# Reading the interface of a minibinder against a DjlA domain protein

The starting design is a helical minibinder of 94 residues. It rests its second and third helices against a Co-chaperone DjlA N-terminal domain-containing protein from Rhodobacterales.

Target sequence: MVDRILALFGGTATEELPEPDARLALGALLVRVAKSDDRYRFSEIQQIDRILALRNALNPIEAAKLRATCEKIEAQAPPTEEFAALIRENVSYTERLGAVQALWQVMLADGIRHENEDALVALIEGTLGVSRADSAAARAEVAGGGA

Starting design: SNYSEEEIEEAVEILRNLLKGSEDPLEIVNKAVDFIYNDMEDIEKGIKFLERLYEKAPEYEEIMDKYRSGKIKKEDVDKAIEEFIEDLKEVLKE

Predicted starting complex, target first:
């Protein structure tokens, strides 16, 4: 699992990542994005844990342990633009869209308006190469199903 | 399952020393999670502990911002940690 992702960073992987590895690599990219403003805060850590819990059917402790693994992967990942490109090339669109859907689900469940929500979503959409139309459809589905 | 008073005090002292040695939210959360996973027997109490950590997070982040900007002293940070430790004791006693 981790070994396949590290091989991807070394340029030796040639196959699309299996679903468990894809979800772990996506988690590592979310950590990278959260660190981009040099203020990796408790609220961002909690959001990542909630996304991982949702995507992997985990309790909060299991999600936090998985995030710790994501952080180890992130520390070995190439610079953000290269890392994002590797994700877009080696993780299916379905999995990348699923991450955006989970992001919307976590943000909408919070109920607290965050002035940077639109900027964060736009950054994640662009980083993952997920269209605004598909992201908006995912948001609408989440709002209609669980809001 | 219940912890003895001696077990609680030992766990609290380990956590206190860990938390006072770190100013990084990521290190604090990850070390707290490692403690829960490795040292707490009861996963449900561990989840409550983590929930209380996140419940206190906005207040703690404000304190850390003030500390990093020089507006408050390390003693104020230590006080916030002691409040967190007291919450842990309550969870471990339940």
């Amino acid at each position: 699992m981790v070994d396949r992702i590290l091989a991807l960073f070394g340029g030796t992987a040639t196959e699309e990542l299996p679903e468990p590895d894809a979800r772990l690599a996506l988690g590592a990219l979310l950590v990278r994005v959260a660190k981009s403003d040099d203020r990796y805060r408790f609220s961002e850590i909690q959001q990542i844990d909630r996304i991982l819990a949702l995507r992997n059917a985990l309790n909060p402790i299991e999600a936090a342990k998985l995030r710790a693994t994501c952080e180890k992967i992130e520390a070995q990942a190439p610079p953000t633009e290269e890392f994002a490109a590797l994700i877009r090339e080696n993780v299916s669109y379905t999995e990348r869209l699923g991450a955006v859907q989970a992001l919307w689900q976590v943000m909408l469940a919070d109920g607290i308006r965050h002035e940077n929500e639109d900027a964060l979503v736009a950054l994640i959409e662009g980083t993952l190469g997920v269209s605004r139309a598909d992201s908006a459809a995912a948001r609408a589905e989440v709002a209609g199903g669980g809001a | 399952s219940n912890y003895s008073e001696e077990e609680i005090e030992e766990a609290v002292e380990i956590l206190r020393n860990l938390l006072k040695g770190s100013e990084d939210p990521l290190e604090i959360v990850n070390k707290a999670v490692d403690f829960i996973y490795n040292d707490m027997e009861d996963i449900e109490k561990g989840i409550k502990f983590l929930e209380r950590l996140y419940e206190k997070a906005p207040e703690y982040e404000e304190i850390m911002d003030k500390y990093r900007s020089g507006k408050i002293k390390k003693e104020d940070v230590d006080k916030a940690i002691e409040e967190f430790i007291e919450d842990l004791k309550e969870v471990l006693k339940e």

Every structure here is computed, and each mutation's effect is inferred from the modelled interface rather than measured.

The binder's Pro25, Ile28, Val29, Ala57 and Tyr60 gather around target Phe42, while its Ile36, Tyr37, Ile43, Ile47 and Leu50 cover the patch around target Pro60 and Ile61. Binder Asn30 hydrogen-bonds to target Arg67 and Glu71, and binder Tyr54 to target Asp49. Salt bridges join binder Asp34 to target Lys65, and binder Glu61 and Asp65 to target Arg41.

Each variant mutates the working design, the best binder so far.

## L19I

What effect does L19I have on binding?

Prediction: None. Binder position 19, in helix 1, makes no lasting target contact with either side chain. The salt bridge from binder Glu61 to target Arg41 drops out, at no evident cost. Leu19 stays.

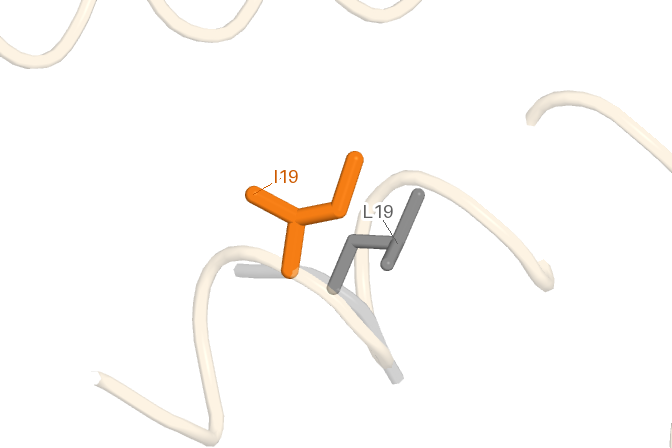
L19I, with the old side chain gray and the new one orange; target residues, blue in close-ups, are too distant to appear. The close-ups each come from a single predicted structure, whose polar contacts are dashed; some don't hold up in repeat predictions, and the text doesn't count them.

## P58K and M64L

What is the call on P58K with M64L: keep, cut or indifferent?

Prediction: Keep; modelled binding improves. In binder helix 3, Pro58 has no stable target contact, whereas Lys58 lies against target Phe42 and Gln46 and hydrogen-bonds to the latter. Binder Tyr54 also gains a hydrogen bond to target Arg67. Binder position 64 stays off the interface, so lysine is the likelier contributor, though neither mutation is tested alone. Both enter the working design.

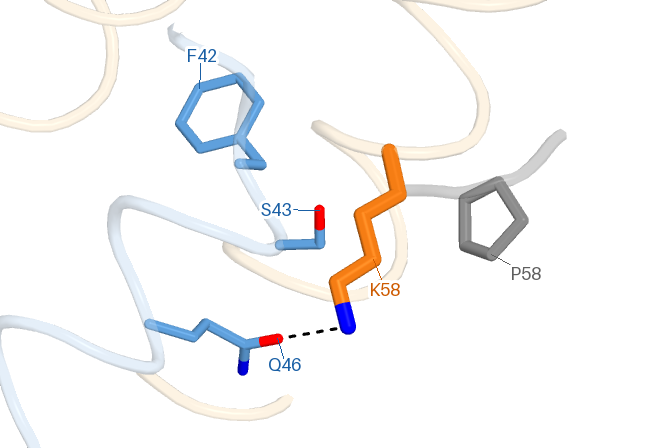
P58K beside target Phe42, Ser43 and Gln46, with the old binder laid onto the new pose.

## P25F and E61R

Do P25F and E61R improve recognition of the target?

Prediction: No, expected recognition worsens greatly. The variant has no reliable placement, so only the old contacts offer clues. Binder Pro25 touches target Phe42, while binder Glu61 pairs with target Arg41 and hydrogen-bonds to the Phe42 backbone. Arginine could bring repulsion, and phenylalanine could crowd the site.

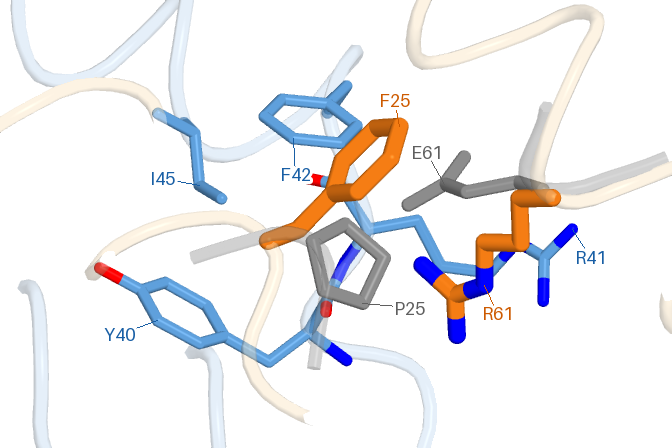
E61R and P25F laid onto the earlier pose, near target Tyr40, Arg41, Phe42 and Ile45.

## Y37E and E61V

Plainly, do Y37E and E61V help or harm binding?

Prediction: They harm it severely, and no trustworthy complex emerges. Binder Tyr37 covers target Ile61 and Lys65 with a ring that glutamate probably cannot replace. Valine at binder position 61 can form neither of glutamate's polar links to target Arg41 and Phe42. Either loss could matter.

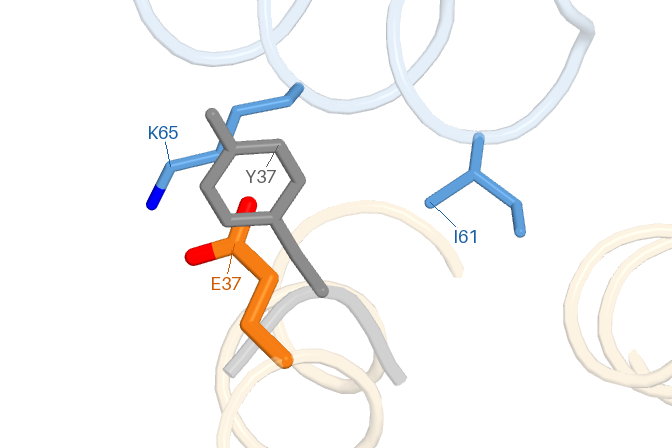
Y37E laid onto the earlier pose, beside target Ile61 and Lys65.

## V29I and D65N

Which way, if any, does binding move with V29I and D65N?

Prediction: Sharply downward. Binder Ile29 meets target Phe42 as valine does, but neutral Asn65 gives up the binder's aspartate bridge to target Arg41. Binder Glu61 also loses its salt bridge and backbone hydrogen bond. Extra bulk, lost charge or both may unsettle this edge of the interface.

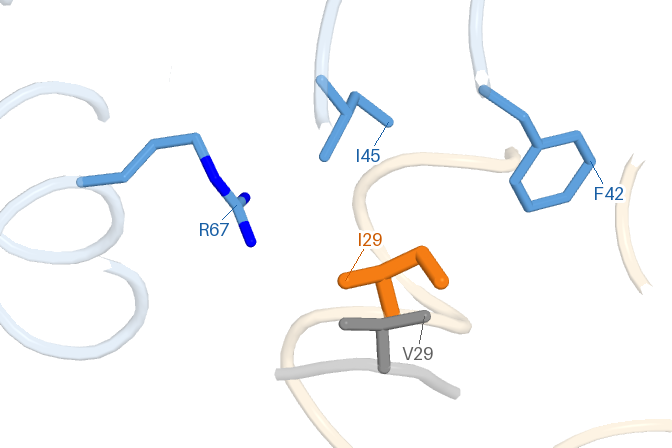
V29I with target Phe42, Ile45 and Arg67.

## L26E and E61K

In brief, what follows for binding from L26E and E61K?

Prediction: Steep decline, with the binder's placement left uncertain. Binder Leu26 rests on target Tyr40 and Glu71, so glutamate there would approach another acid. Lysine replacing binder Glu61 would likewise face positive target Arg41. Repulsion is plausible at both sites.

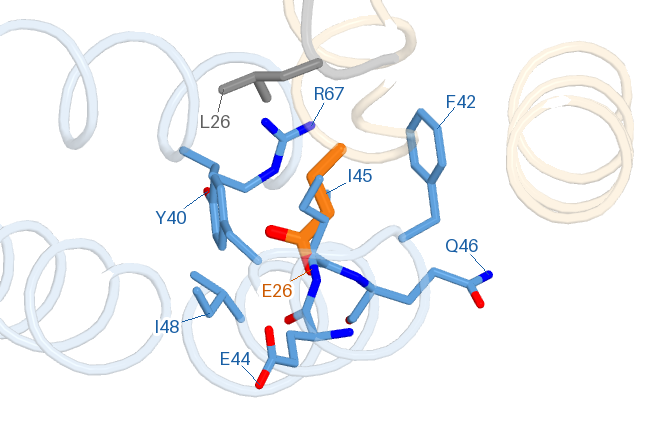
L26E laid onto the earlier pose, with target residues including Tyr40, Phe42, Ile45 and Arg67.

## P25L and N30Q

Should P25L with N30Q be kept, cut or met with indifference?

Prediction: Cut; computed binding is far worse. Binder Leu25 retains proline's contact with target Phe42. Binder Gln30, however, only grazes target Arg67 and Glu71, both hydrogen-bond partners of the original asparagine. The longer side chain may misplace the amide, although P25L could share the blame.

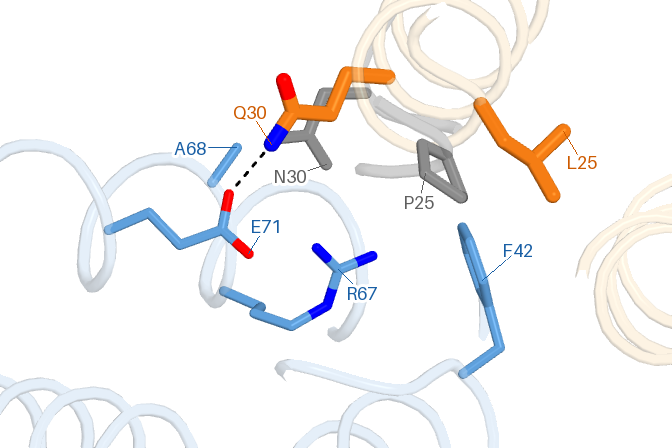
N30Q and P25L with target Phe42, Arg67, Ala68 and Glu71.

## K58L

Does K58L give better recognition of the target?

Prediction: No, recognition worsens. Binder Leu58 still touches target Phe42 and now meets Ser43, but lysine's packing and hydrogen bond with target Gln46 are gone. This single mutation suggests that the position benefits from a polar tip as well as a hydrocarbon stem.

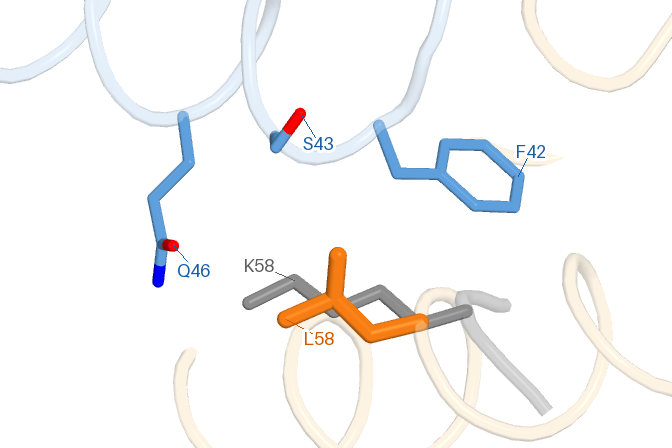
K58L beside target Phe42, Ser43 and Gln46.

## L26M and L50I

Are L26M and L50I a help or a harm to binding?

Prediction: A harm. Binder Met26 keeps leucine's contacts with target Tyr40 and Glu71 and adds Ile45. Binder Ile50 hardly reaches target Pro60 and Ile61, which the original leucine covers. Moving the branch nearer the backbone may cost more packing than methionine adds.

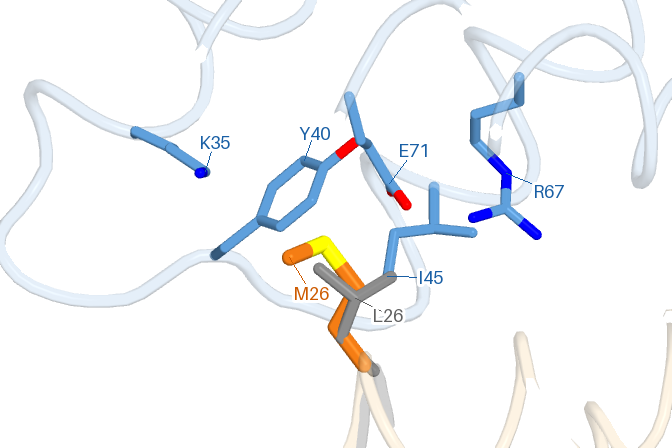
L26M among target Lys35, Tyr40, Ile45, Arg67 and Glu71.

## L26F and V29A

In which direction, if any, do L26F and V29A shift binding?

Prediction: Far downward, and the binder sits differently. Its residue 26 leaves target Tyr40 and Glu71 for Asp49, Arg50, Ala53 and Pro60. Its residue 29 leaves target Phe42 for Pro60 and Ile61. Enlarging one side chain while shrinking its neighbour probably spoils the original fit of helix 2.

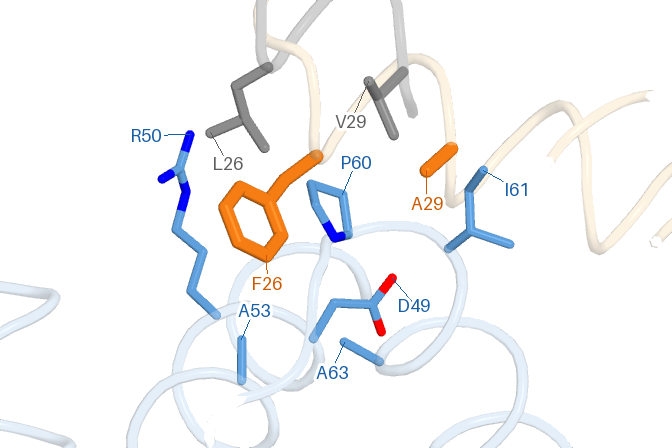
L26F and V29A near target Asp49, Arg50, Ala53, Pro60 and Ile61, with the old binder laid onto the new pose.

## I36L

What verdict describes the effect of I36L on binding?

Prediction: Negligible. Either isomer at binder position 36 lies against target Ile61. New contacts from binder Leu26 to target Phe42 and binder Tyr37 to target Glu62 bring no clear benefit. The working design keeps Ile36.

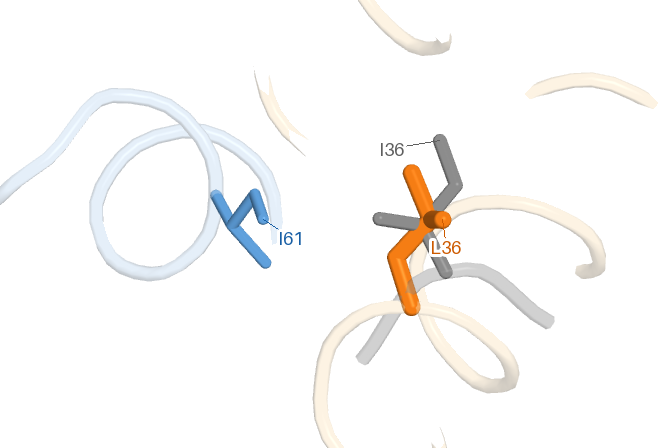
I36L beside target Ile61.

## Y54K and K58E

Is the target better recognized with Y54K and K58E?

Prediction: No, recognition is much poorer, with no dependable bound arrangement. Binder Tyr54 lies across target Phe42, Ile45 and Gln46 and hydrogen-bonds to Asp49 and Arg67. Lysine lacks both its ring and its hydroxyl, which can donate and accept hydrogen bonds. Glutamate at binder position 58 may also disturb the link to target Gln46.

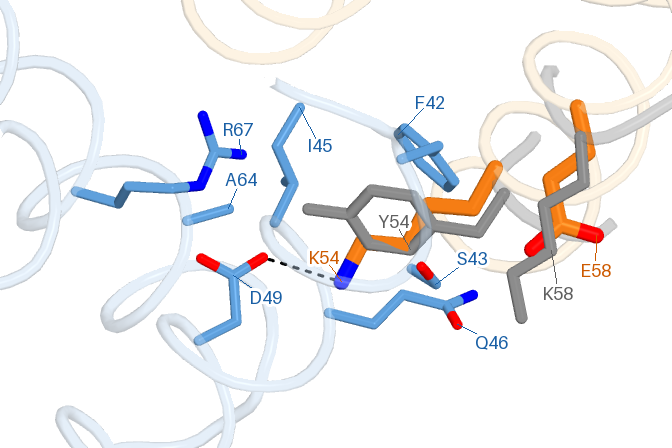
Y54K and K58E with target residues including Phe42, Ile45, Gln46, Asp49 and Arg67.

## Y37H and Y54L

Put simply, do Y37H and Y54L help or hurt?

Prediction: They hurt modelled binding. Binder His37 preserves tyrosine's contacts with target Ile61 and Lys65, and binder Ile43 gains contact with target Ile61. Binder Leu54, though, retains only target Phe42 and makes no hydrogen bonds. That loss is the likelier cause, although the pair does not isolate it.

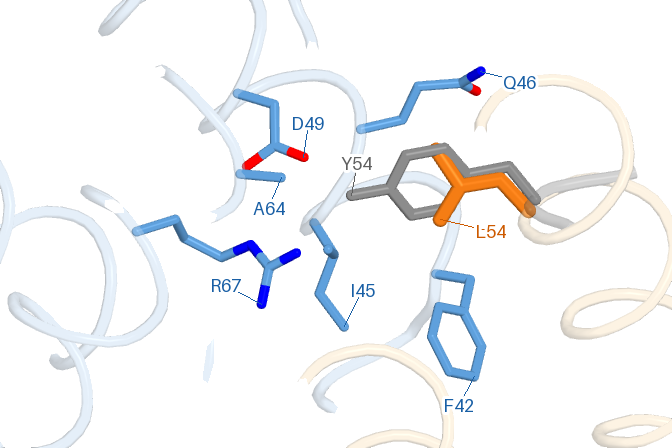
Y54L with target Phe42, Ile45, Gln46, Asp49, Ala64 and Arg67.

## I81L

Does I81L send binding up, down or nowhere?

Prediction: Upward; binding is expected to improve. Binder position 81 lies in helix 4, and neither isoleucine nor leucine makes a persistent target contact there. The contacts do not explain this gain. Leu81 joins the working design.

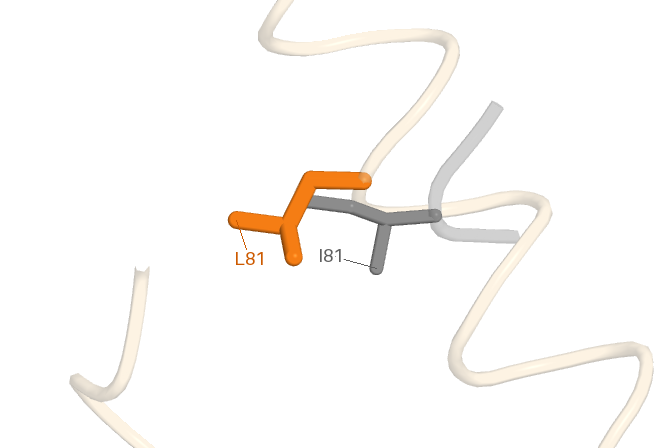
I81L, with the old binder laid onto the new pose and no target residue near enough to draw.

## G46W

What is the binding consequence of G46W?

Prediction: Decline. Despite its bulk, Trp46 in binder helix 3 only brushes target Ile61, as glycine does. Elsewhere, binder Met40 reaches target Ile61, and binder Tyr54 trades packing against target Ile45 for Asp49. Target Arg39 loses a salt bridge with binder Asp65, along with its closeness to like-charged binder Arg68. The large ring may act indirectly by shifting the interface. Gly46 stays.

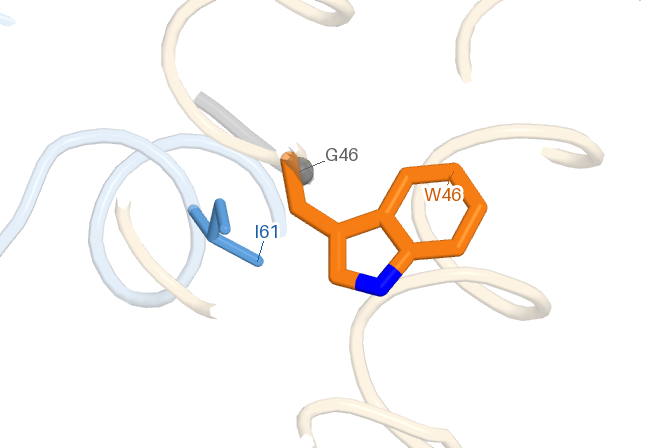
G46W beside target Ile61.

## The design with P58K, M64L and I81L

The best design carries these three mutations. Its predicted binding is far better than that of the start, and its interface is modelled with confidence.

Final sequence: SNYSEEEIEEAVEILRNLLKGSEDPLEIVNKAVDFIYNDMEDIEKGIKFLERLYEKAKEYEEILDKYRSGKIKKEDVDKALEEFIEDLKEVLKE

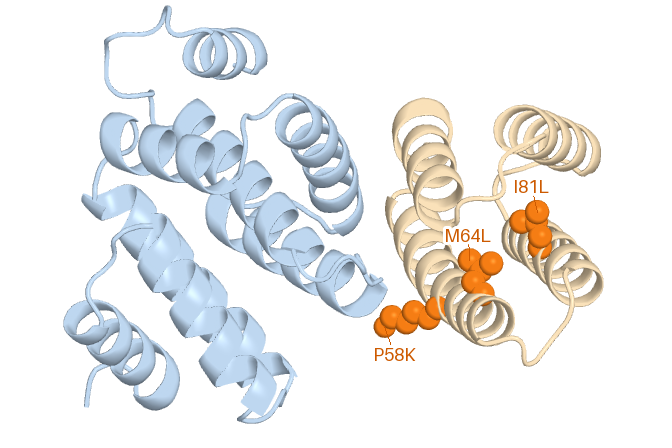
The final complex, with the target pale blue, the binder pale orange and the side chains from P58K, M64L and I81L as orange spheres.

## What this target wants

The predictions favor closely fitted nonpolar side chains: binder Pro25 and Val29 at target Phe42, binder Leu26 at target Tyr40, and binder Ile36, Ile47, Leu50 and the Tyr37 ring around target Pro60 and Ile61. Leucine serves about equally at binder position 36 and is preferred at 81, off the interface.

They also favor well-placed polar groups: binder Asn30 for target Arg67 and Glu71, binder Tyr54 for target Asp49 and Arg67, and binder Lys58 for target Gln46. Acids at binder positions 61 and 65 suit the target loop bearing Arg39 and Arg41.

The predictions discourage removing those acids, giving up those hydrogen bonds, placing tryptophan at binder position 46, or assuming that similar side chains are interchangeable. Much of this evidence comes from paired mutations, so most preferences at individual positions remain inferences.